How does a small protein hold a surface that is oily in the middle and charged around the edges? That is the problem posed by this site on an SRPBCC domain-containing protein from Hamadaea. Leucine and aromatic side chains lie among acidic and basic ones, so a binder has to cover hydrocarbon while leaving each charge with water or a partner. All the structures and binding outcomes here come from computer prediction, not from measurement.

The target's sequence is: MDYLHAAVELPGVTPAEALRTFTDATAVSGWWRGQLTFEPHPGGRYQVDFSQLGSALTGRVVDYDPALRLVFTWQWDGTGPTYQVAVTPEEVEDGSRLRITHGPYSDSAEDLEERKSHEDGWAFFLPRLAAQAASVTGDEPA

The first working design, a 66-residue minibinder that faces the site mainly with three strands, is: MRRRRRRRIRFIFMEVRSEELLERLRKLLNSLNAKLFVEPDGDDDYTVLVYVDRDDVREVRAFVRQ

In silico complex, binder last:
């Protein structure tokens, strides 16, 4: 069993702001291009509807602390394999780093294909998340 | 004969370095009823995320490796 790891640097963004990129519906609609349903407690819903794709990421909150981490389950359209995603902000000298841990994956052909697909999705979307976060830090409302 | 099934999707990230290649990719994806996200990344450079049924992944990856 193995885990996928991804990360993105968010200059000028606090850890709490970084984590809100996954918990704020407006943020998710921008970088992920999906509509978030988020109930902020263990057992609550974590769902992202991608109307452009005709699919939804369905899941449940496993753990949530708005300053420290979000853990949710990951399953496309309520069918097929289920994974866990952990989103953890880390304070760094000039901002924050948002870390993604996704898995676990077995050595089965299906899990290897799923892992590559998830890696490719993160590779595309995380730079968009960073670009969006950078544009907001200069214009934060009073 | 086409069967109606719940699709098992896959994302394929790629960088495409010409508009001509991008248009060839679009034709392939249309024939597969697949979709893509495209972001321009400089002159004639594109960052692409392909969204395709798992059964078509090999065909799309073979195109990219050419």
């Amino acid at each position: 069993m193995d885990y996928l790891h991804a990360a993105v640097e968010l200059p000028g963004v606090t850890p709490a702001e970084a984590l809100r990129t996954f918990t704020d519906a407006t943020a998710v609609s921008g970088w992920w291009r999906g509509q978030l349903t988020f109930e902020p407690h263990p057992g609550g819903r974590y769902q992202v509807d991608f109307s452009q794709l005709g699919s939804a990421l369905t899941g449940r909150v496993v753990d949530y602390d708005p300053a420290l981490r979000l853990v949710f389950t990951w399953q496309w359209d309520g069918t097929g394999p289920t994974y866990q995603v952990a989103v953890t902000p880390e304070e760094v000298e000039d901002g924050s780093r948002l870390r993604i841990t996704h898995g676990p994956y077995s050595d089965s052909a299906e899990d290897l294909e799923e892992r590559k697909s998830h890696e490719d999705g993160w590779a595309f979307f995380l730079p968009r998340l960073a670009a969006q976060a950078a544009s907001v830090t200069g214009d934060e409302p009073a | 004969m086409r069967r109606r099934r719940r699709r098992r999707i896959r994302f394929i990230f790629m960088e495409v370095r010409s508009e001509e290649l991008l248009e060839r990719l679009r034709k392939l994806l249309n024939s597969l009823n697949a979709k893509l996200f495209v972001e321009p990344d400089g002159d004639d450079d594109y960052t692409v995320l392909v969204y395709v049924d798992r059964d078509d992944v090999r065909e799309v990856r073979a195109f990219v490796r050419q």

The binder's R54, in its second helix, forms salt bridges with the target's E110 and E113. Is R54N predicted to strengthen the binder's hold? No, binding stays roughly where it was. The asparagine only grazes E113, and the binder's R10 also loses its bridge to that residue. These charge pairs seem to add little, perhaps because water competes for them. The working design is unchanged.

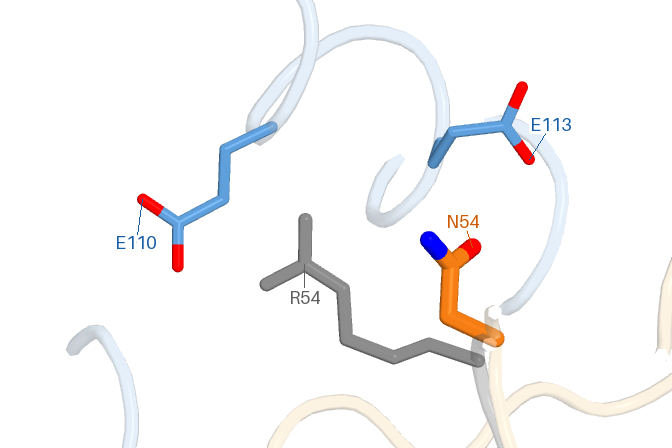
R54N beside the target's E110 and E113, with the old side chain gray, the new one orange and target residues blue. Throughout, dashed lines are the polar contacts of just the one model drawn; a bond that most other predictions lack is treated as absent in the text.

The binder's F37, on the second strand, lies against the target's R33, Q52, L53, F124 and F125, while its V48 just brushes F124. Do F37E and V48W, together with R54N, weaken or strengthen predicted binding? They weaken it greatly, and the mutant has no dependable placement on the target. A carboxylate among oily side chains is a plausible cause, though the bulky tryptophan could also contribute.

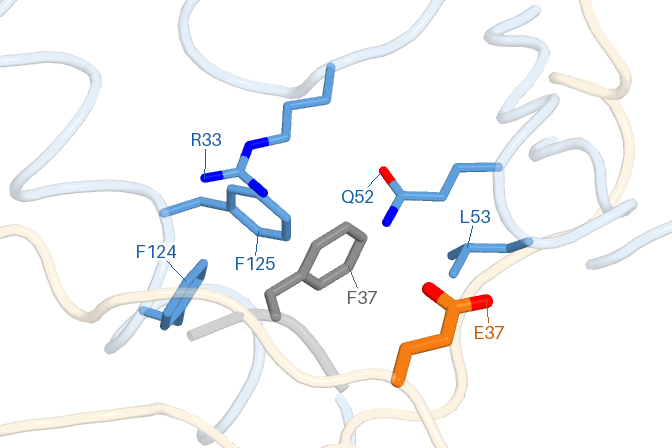
F37E laid onto the earlier design's pose, with the target's R33, Q52, L53, F124 and F125.

On the binder's first strand, F11 touches the target's L53, W76 and G121 and makes a backbone hydrogen bond to S117, while I12 skims D120. On the third, Y51 rests on the target's L53 and hydrogen-bonds to its backbone and to S55. Could you say whether the binder is expected to attach better after F11N, I12T and Y51Q? No, it attaches far less well, and how it would sit is uncertain. Each replacement trades hydrocarbon for a smaller polar group, so lost nonpolar cover is a likely reason, but no single one can be blamed.

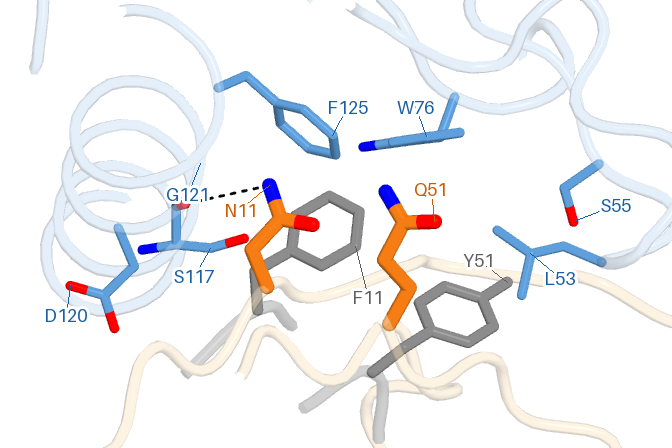
F11N and Y51Q near the target's L53, S55, W76, S117 and F125.

Does F37G alone, which removes the binder's ring from beside the target's L53, F124 and F125, strengthen the modelled hold? No, binding gets much weaker, and no reliable arrangement emerges. Glycine leaves nothing to cover this oily patch and may also loosen the strand.

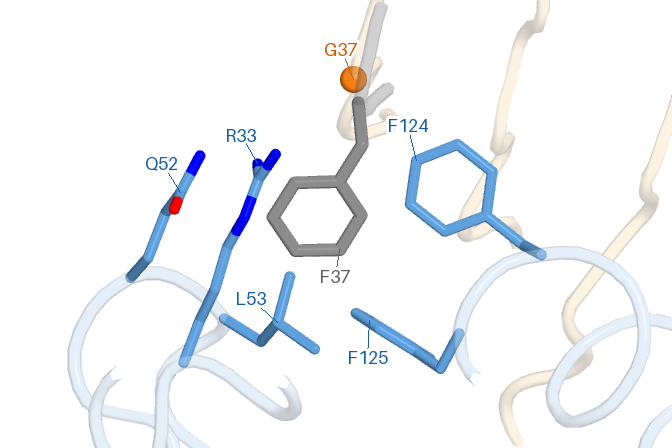
F37G laid onto the earlier design's pose, with the target's R33, Q52, L53, F124 and F125.

The binder's L49, on the third strand, nestles against the target's D120, G121, F124 and F125. Does L49D weaken or strengthen computed binding? It weakens it, leaving the binding geometry in doubt. Aspartate would have to shed water beside aromatic rings and approach the like charge of D120, both probably costly.

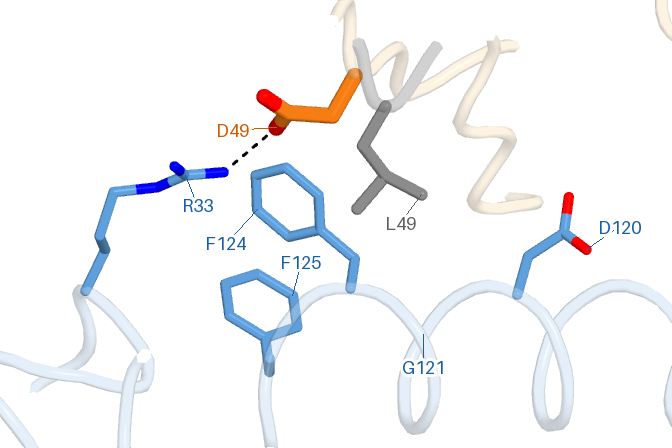
L49D among the target's R33, D120, G121, F124 and F125.

The binder's loop residue R8 pairs with the target's E110, and its E39 bridges to R33 and R128 while leaning on F124. Is attachment predicted to improve with R8M and E39V, plus L49F at the leucine beside the target's F124 and F125? No, it is far poorer, with no trustworthy model of the complex. Salt-bridging groups disappear and a larger ring may crowd the leucine's space, but these effects cannot be separated.

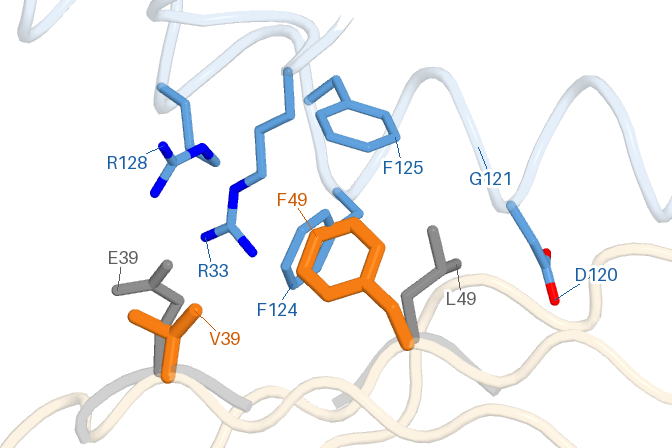
L49F and E39V laid onto the earlier design's pose, near the target's R33, F124, F125 and R128.

The binder's R6 grazes the target's T79, its T47 touches F124, and its R61 sits near the like charge of K116. Do R6F, T47I and R61S strengthen the predicted hold? No, binding gets weaker. The new F6 rests on T79, I47 still meets F124, and S61 has no lasting contact. Meanwhile the binder's F11 and F37 slip off the target's L53, and L49 leaves D120, so the added bulk may disturb the central fit. The working design is still the starting one.

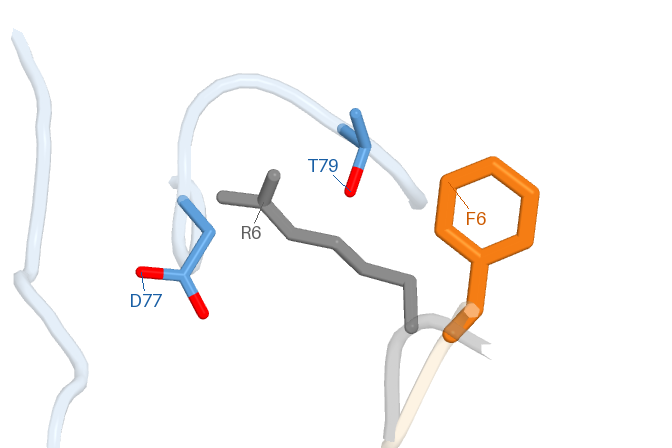
R6F beside the target's D77 and T79.

Does T47S, which trims a methyl group from the binder's third strand next to the target's F124, weaken or strengthen modelled binding? It strengthens it. Serine keeps the F124 contact, although the binder's F11 leaves the target's G121 and R54 loses its bridge to E110. The contacts do not explain the gain, but a smaller side chain may let the strand settle more comfortably. This mutant becomes the working design.

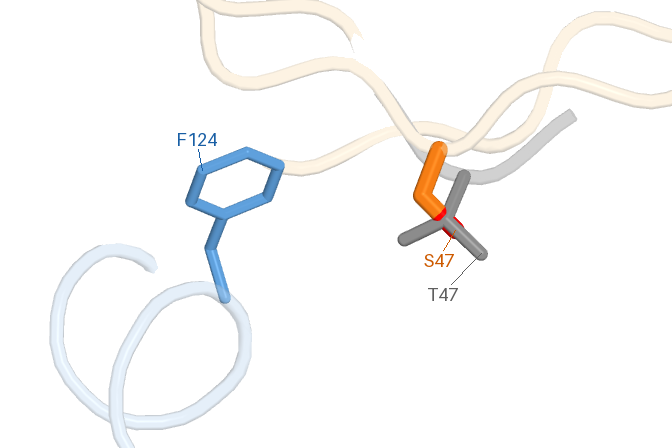
T47S against the target's F124.

Could you say whether S47A, at that same binder position against the target's F124, is expected to make attachment better still? No, it is about as before. Alanine also touches F124, which suggests that small size matters here more than the hydroxyl does. Serine stays.

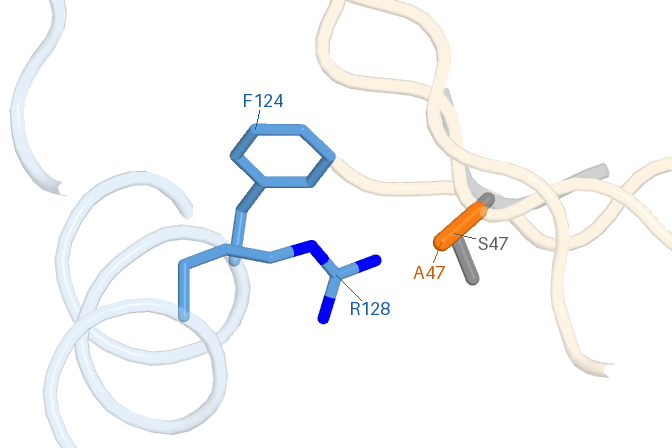
S47A with the target's F124 and R128.

The binder's E39, on the second strand, bridges to the target's R33 and R128 and leans on F124 and R128. Does E39D strengthen the computed hold? Yes, by a large margin. Aspartate keeps both salt bridges and still lies against R128, but no longer touches F124. The shorter side chain may hold its charge between the arginines with less flexibility to lose, while staying clear of the ring. D39 joins S47 in the working design.

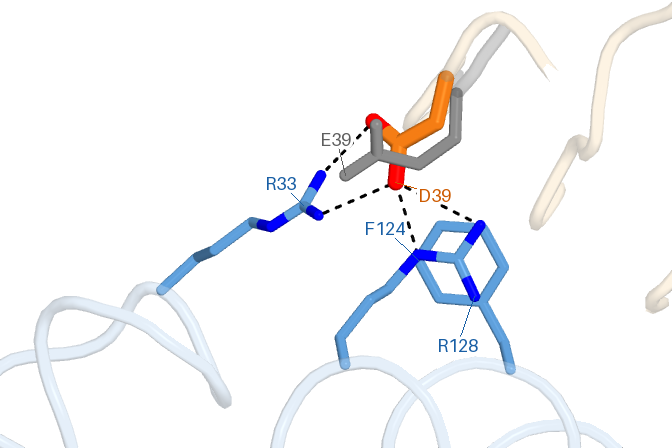
E39D with the target's R33, F124 and R128.

The binder's R8 lies along the target's E110 and forms a salt bridge with it. Does R8Q weaken or strengthen predicted binding? Neither; it holds steady. Glutamine hydrogen-bonds to E110 instead, so a neutral polar partner seems sufficient at this edge. The working design keeps arginine.

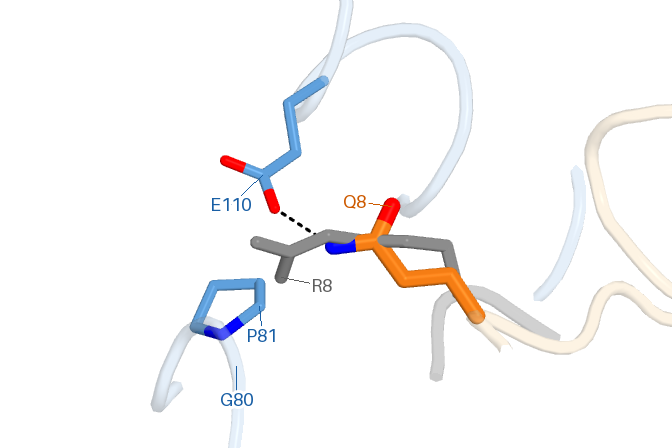
R8Q near the target's G80, P81 and E110.

In the working design, F11 touches the target's L53 and W76, L49 meets G121, F124 and F125, and R61 lies against K116. Is the binder expected to attach better after F11N, L49D and R61Y? No, much less well, and its position can no longer be modelled with assurance. L49D was harmful alone, and making another central side chain polar probably adds to the cost. The tyrosine's share is unknown.

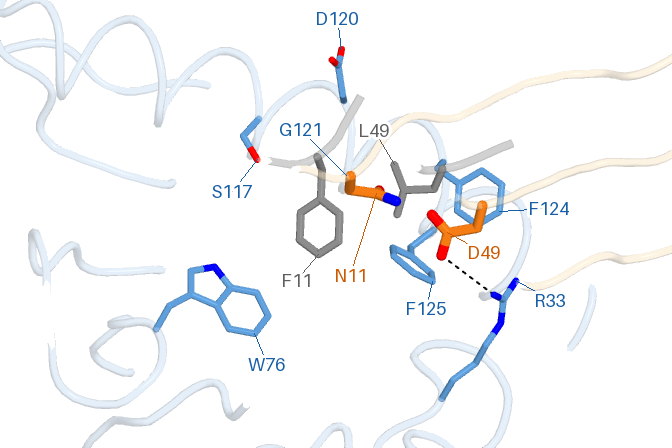
L49D and F11N near the target's W76, S117, D120, G121, F124 and F125.

The binder's F13 lies on the target's D120, A123 and F124, with a backbone hydrogen bond to D120. Its Y51 touches L53 and hydrogen-bonds to S55, and its R61 still neighbors K116. Do F13K, Y51R and R61W strengthen the modelled hold? Yes, they strengthen it. K13 keeps the phenylalanine's contacts, R51 lies on the target's L53 and hydrogen-bonds to its backbone, and W61 only brushes K116. The binder's R8 also reaches the target's G80, while D39 lies less closely against R128.

The long stems of lysine and arginine can apparently stand in for rings here, and removing the positive charge near K116 may relieve repulsion. Which replacement matters most is unresolved, and all three enter the working design.

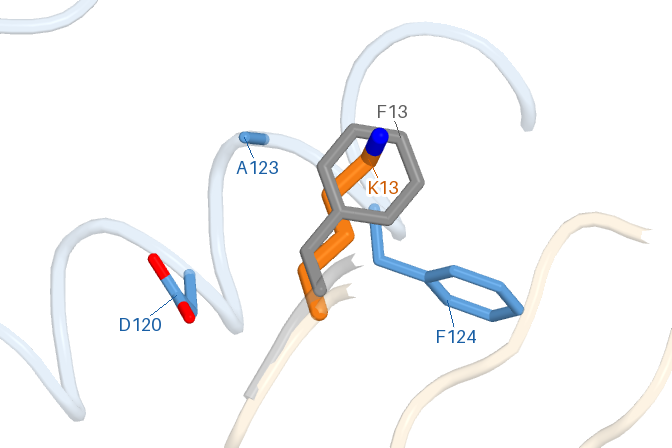
F13K beside the target's D120, A123 and F124.

The binder's F11 covers the target's L53 and W76, its L36 makes a backbone hydrogen bond to Q52, and its V57 has no regular partner. Do F11N, L36Y and V57K weaken or strengthen computed binding? They weaken it sharply. N11 hydrogen-bonds to the target's S117 and touches G121 but abandons L53 and W76. Y36 loses the Q52 bond, and the binder's R10 lies less snugly against E114 and S117. K57 gains a salt bridge to the target's E113, which evidently cannot make up for the losses.

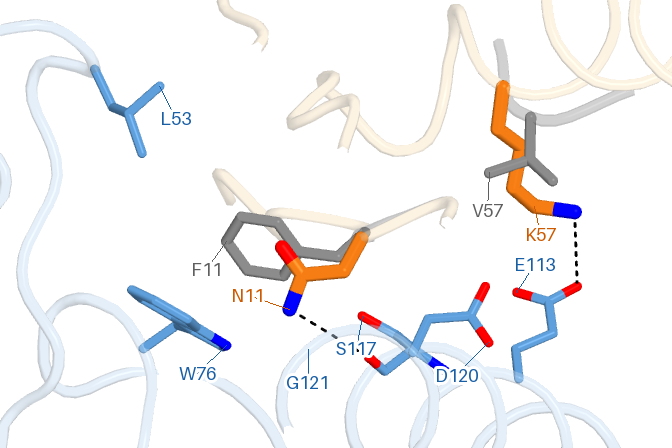
F11N and V57K near the target's L53, W76, E113 and S117.

Could you say whether predicted attachment improves when F11N comes with F37L and R58E? These replace the binder's ring on the target's W76, its ring on L53, F124 and F125, and a helix residue with no lasting contact. No, the binder attaches less well. N11 again favors S117, and E58 finds no partner. L37 keeps the target's R33, F124 and F125 but leaves Q52 and L53, and the binder's D39 loses its bridge to R33. Although the binder's R7 gains hydrogen bonds to L53 and S55, thinner cover over L53 and W76 probably outweighs them.

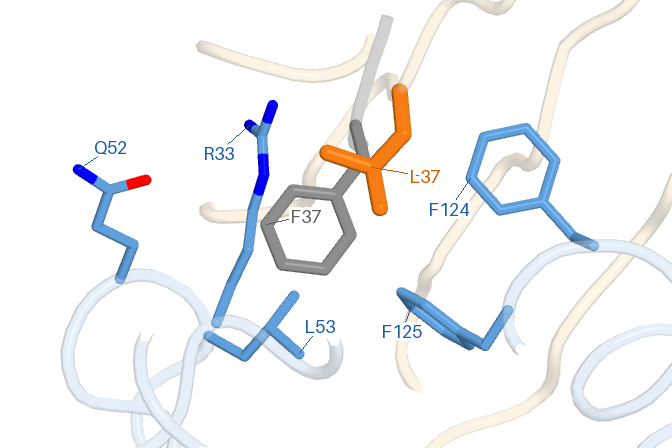
F37L with the target's R33, Q52, L53, F124 and F125.

Does F11N by itself, taking the binder's ring away from the target's L53 and W76, strengthen the modelled hold? No, binding gets far weaker. Asparagine keeps the backbone bond to S117 and adds another hydrogen bond there, yet touches neither nonpolar residue. The binder's F37 also leaves L53, and L36 loses its bond to Q52. This replacement is enough on its own to do serious harm, probably because the ring both buries oily surface and positions its neighbors.

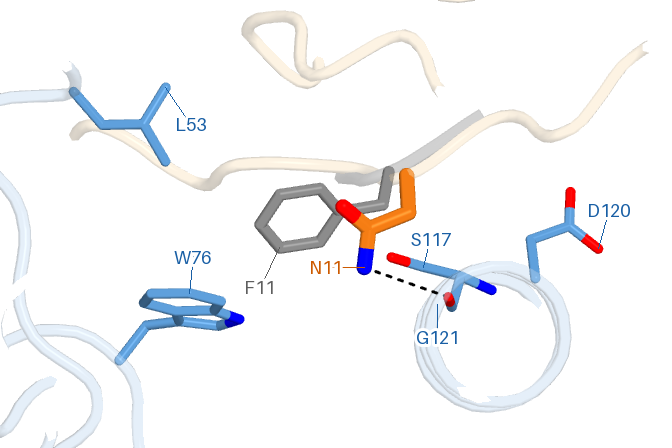
F11N among the target's L53, W76, S117, D120 and G121.

The binder's K27, in its first helix, has no steady partner on the target. Does K27I, combined with F11N and F37L at the rings that share the target's L53, weaken or strengthen predicted binding? It weakens it greatly. I27 makes no lasting contact, and N11 and L37 both miss L53, though the binder's I9 now touches it. D39 again loses the target's R33. F11N could account for the drop, and the contacts do not show why the similar mutant with R58E loses less.

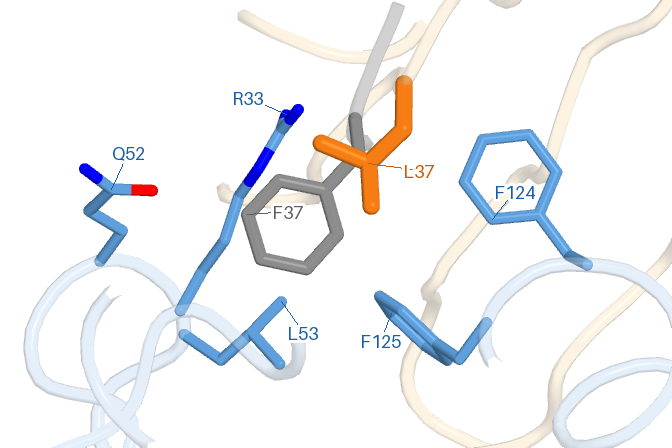
F37L beside the target's R33, Q52, L53, F124 and F125.

Is the binder expected to attach better with F37L alone, replacing the ring that spans the target's R33, Q52, L53, F124 and F125? No, about as before. Leucine keeps all of these but R33, although the binder's F11 comes off L53 and L36 loses its bond to Q52. Set beside the glycine result, this suggests the position needs nonpolar bulk that does not have to be aromatic. The working design retains phenylalanine.

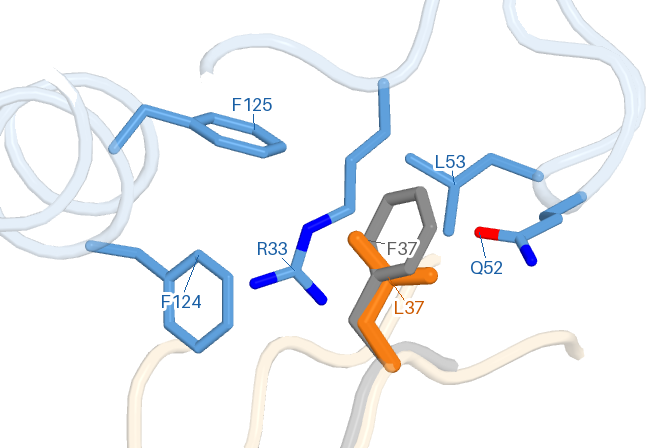
F37L near the target's R33, Q52, L53, F124 and F125.

The binder's R5 sits in the opening loop without a regular target contact. Does R5G strengthen the computed hold? No, binding stays roughly level. Glycine finds no partner either, as fits a position outside the interface, and it is not carried forward.

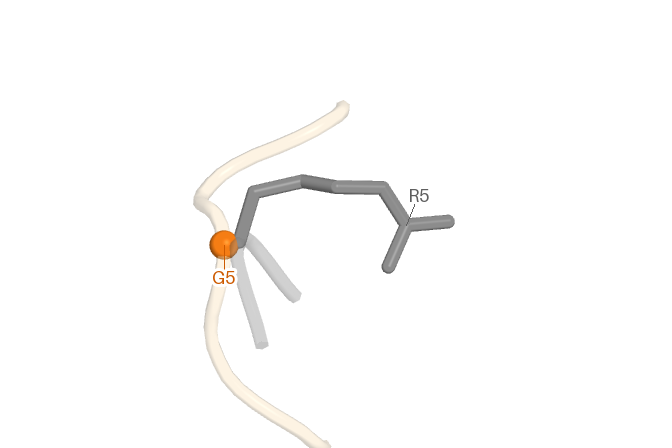
R5G, with no target residue close enough to be drawn.

The best design overall carries F13K, E39D, T47S, Y51R and R61W. It is predicted to bind far better than the start, and its interface is modelled with confidence. Its sequence is: MRRRRRRRIRFIKMEVRSEELLERLRKLLNSLNAKLFVDPDGDDDYSVLVRVDRDDVREVWAFVRQ

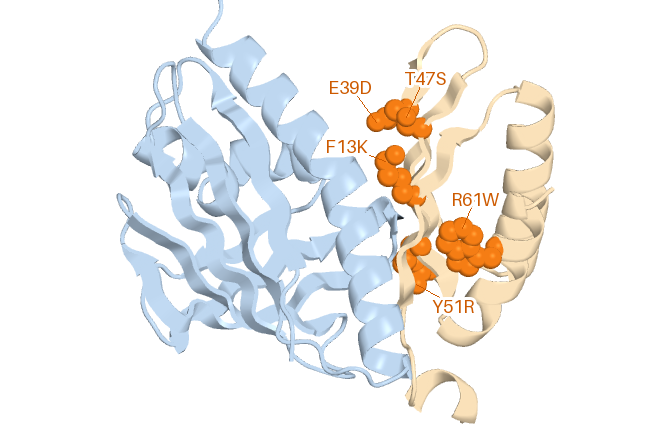
The whole final complex, with the target pale blue, the binder pale orange and the side chains that differ from the start as orange spheres.

What, then, does this target want from a binder? The predictions favor a nonpolar center: phenylalanine at binder position 11 over the target's L53 and W76, phenylalanine or leucine at 37 against L53, F124 and F125, and leucine at 49 beside G121, F124 and F125. Next to that center they favor compact side chains, with aspartate at 39 between the target's R33 and R128, and serine or alanine at 47 near F124.

The rim is more tolerant. Backbone hydrogen bonds tie binder positions 11, 13 and 36 to the target's S117, D120 and Q52, and lysine at 13, arginine at 51 and tryptophan at 61 are favored as a set. The binder's R8, R10 and R54 meet the target's acidic E110, E113 and E114, though positions 8 and 54 each accept a neutral amide. What the predictions advise against is emptying the center or making it polar, as with asparagine at 11, glycine at 37 or aspartate at 49. In these mutants, extra hydrogen bonds and salt bridges do not repay that loss.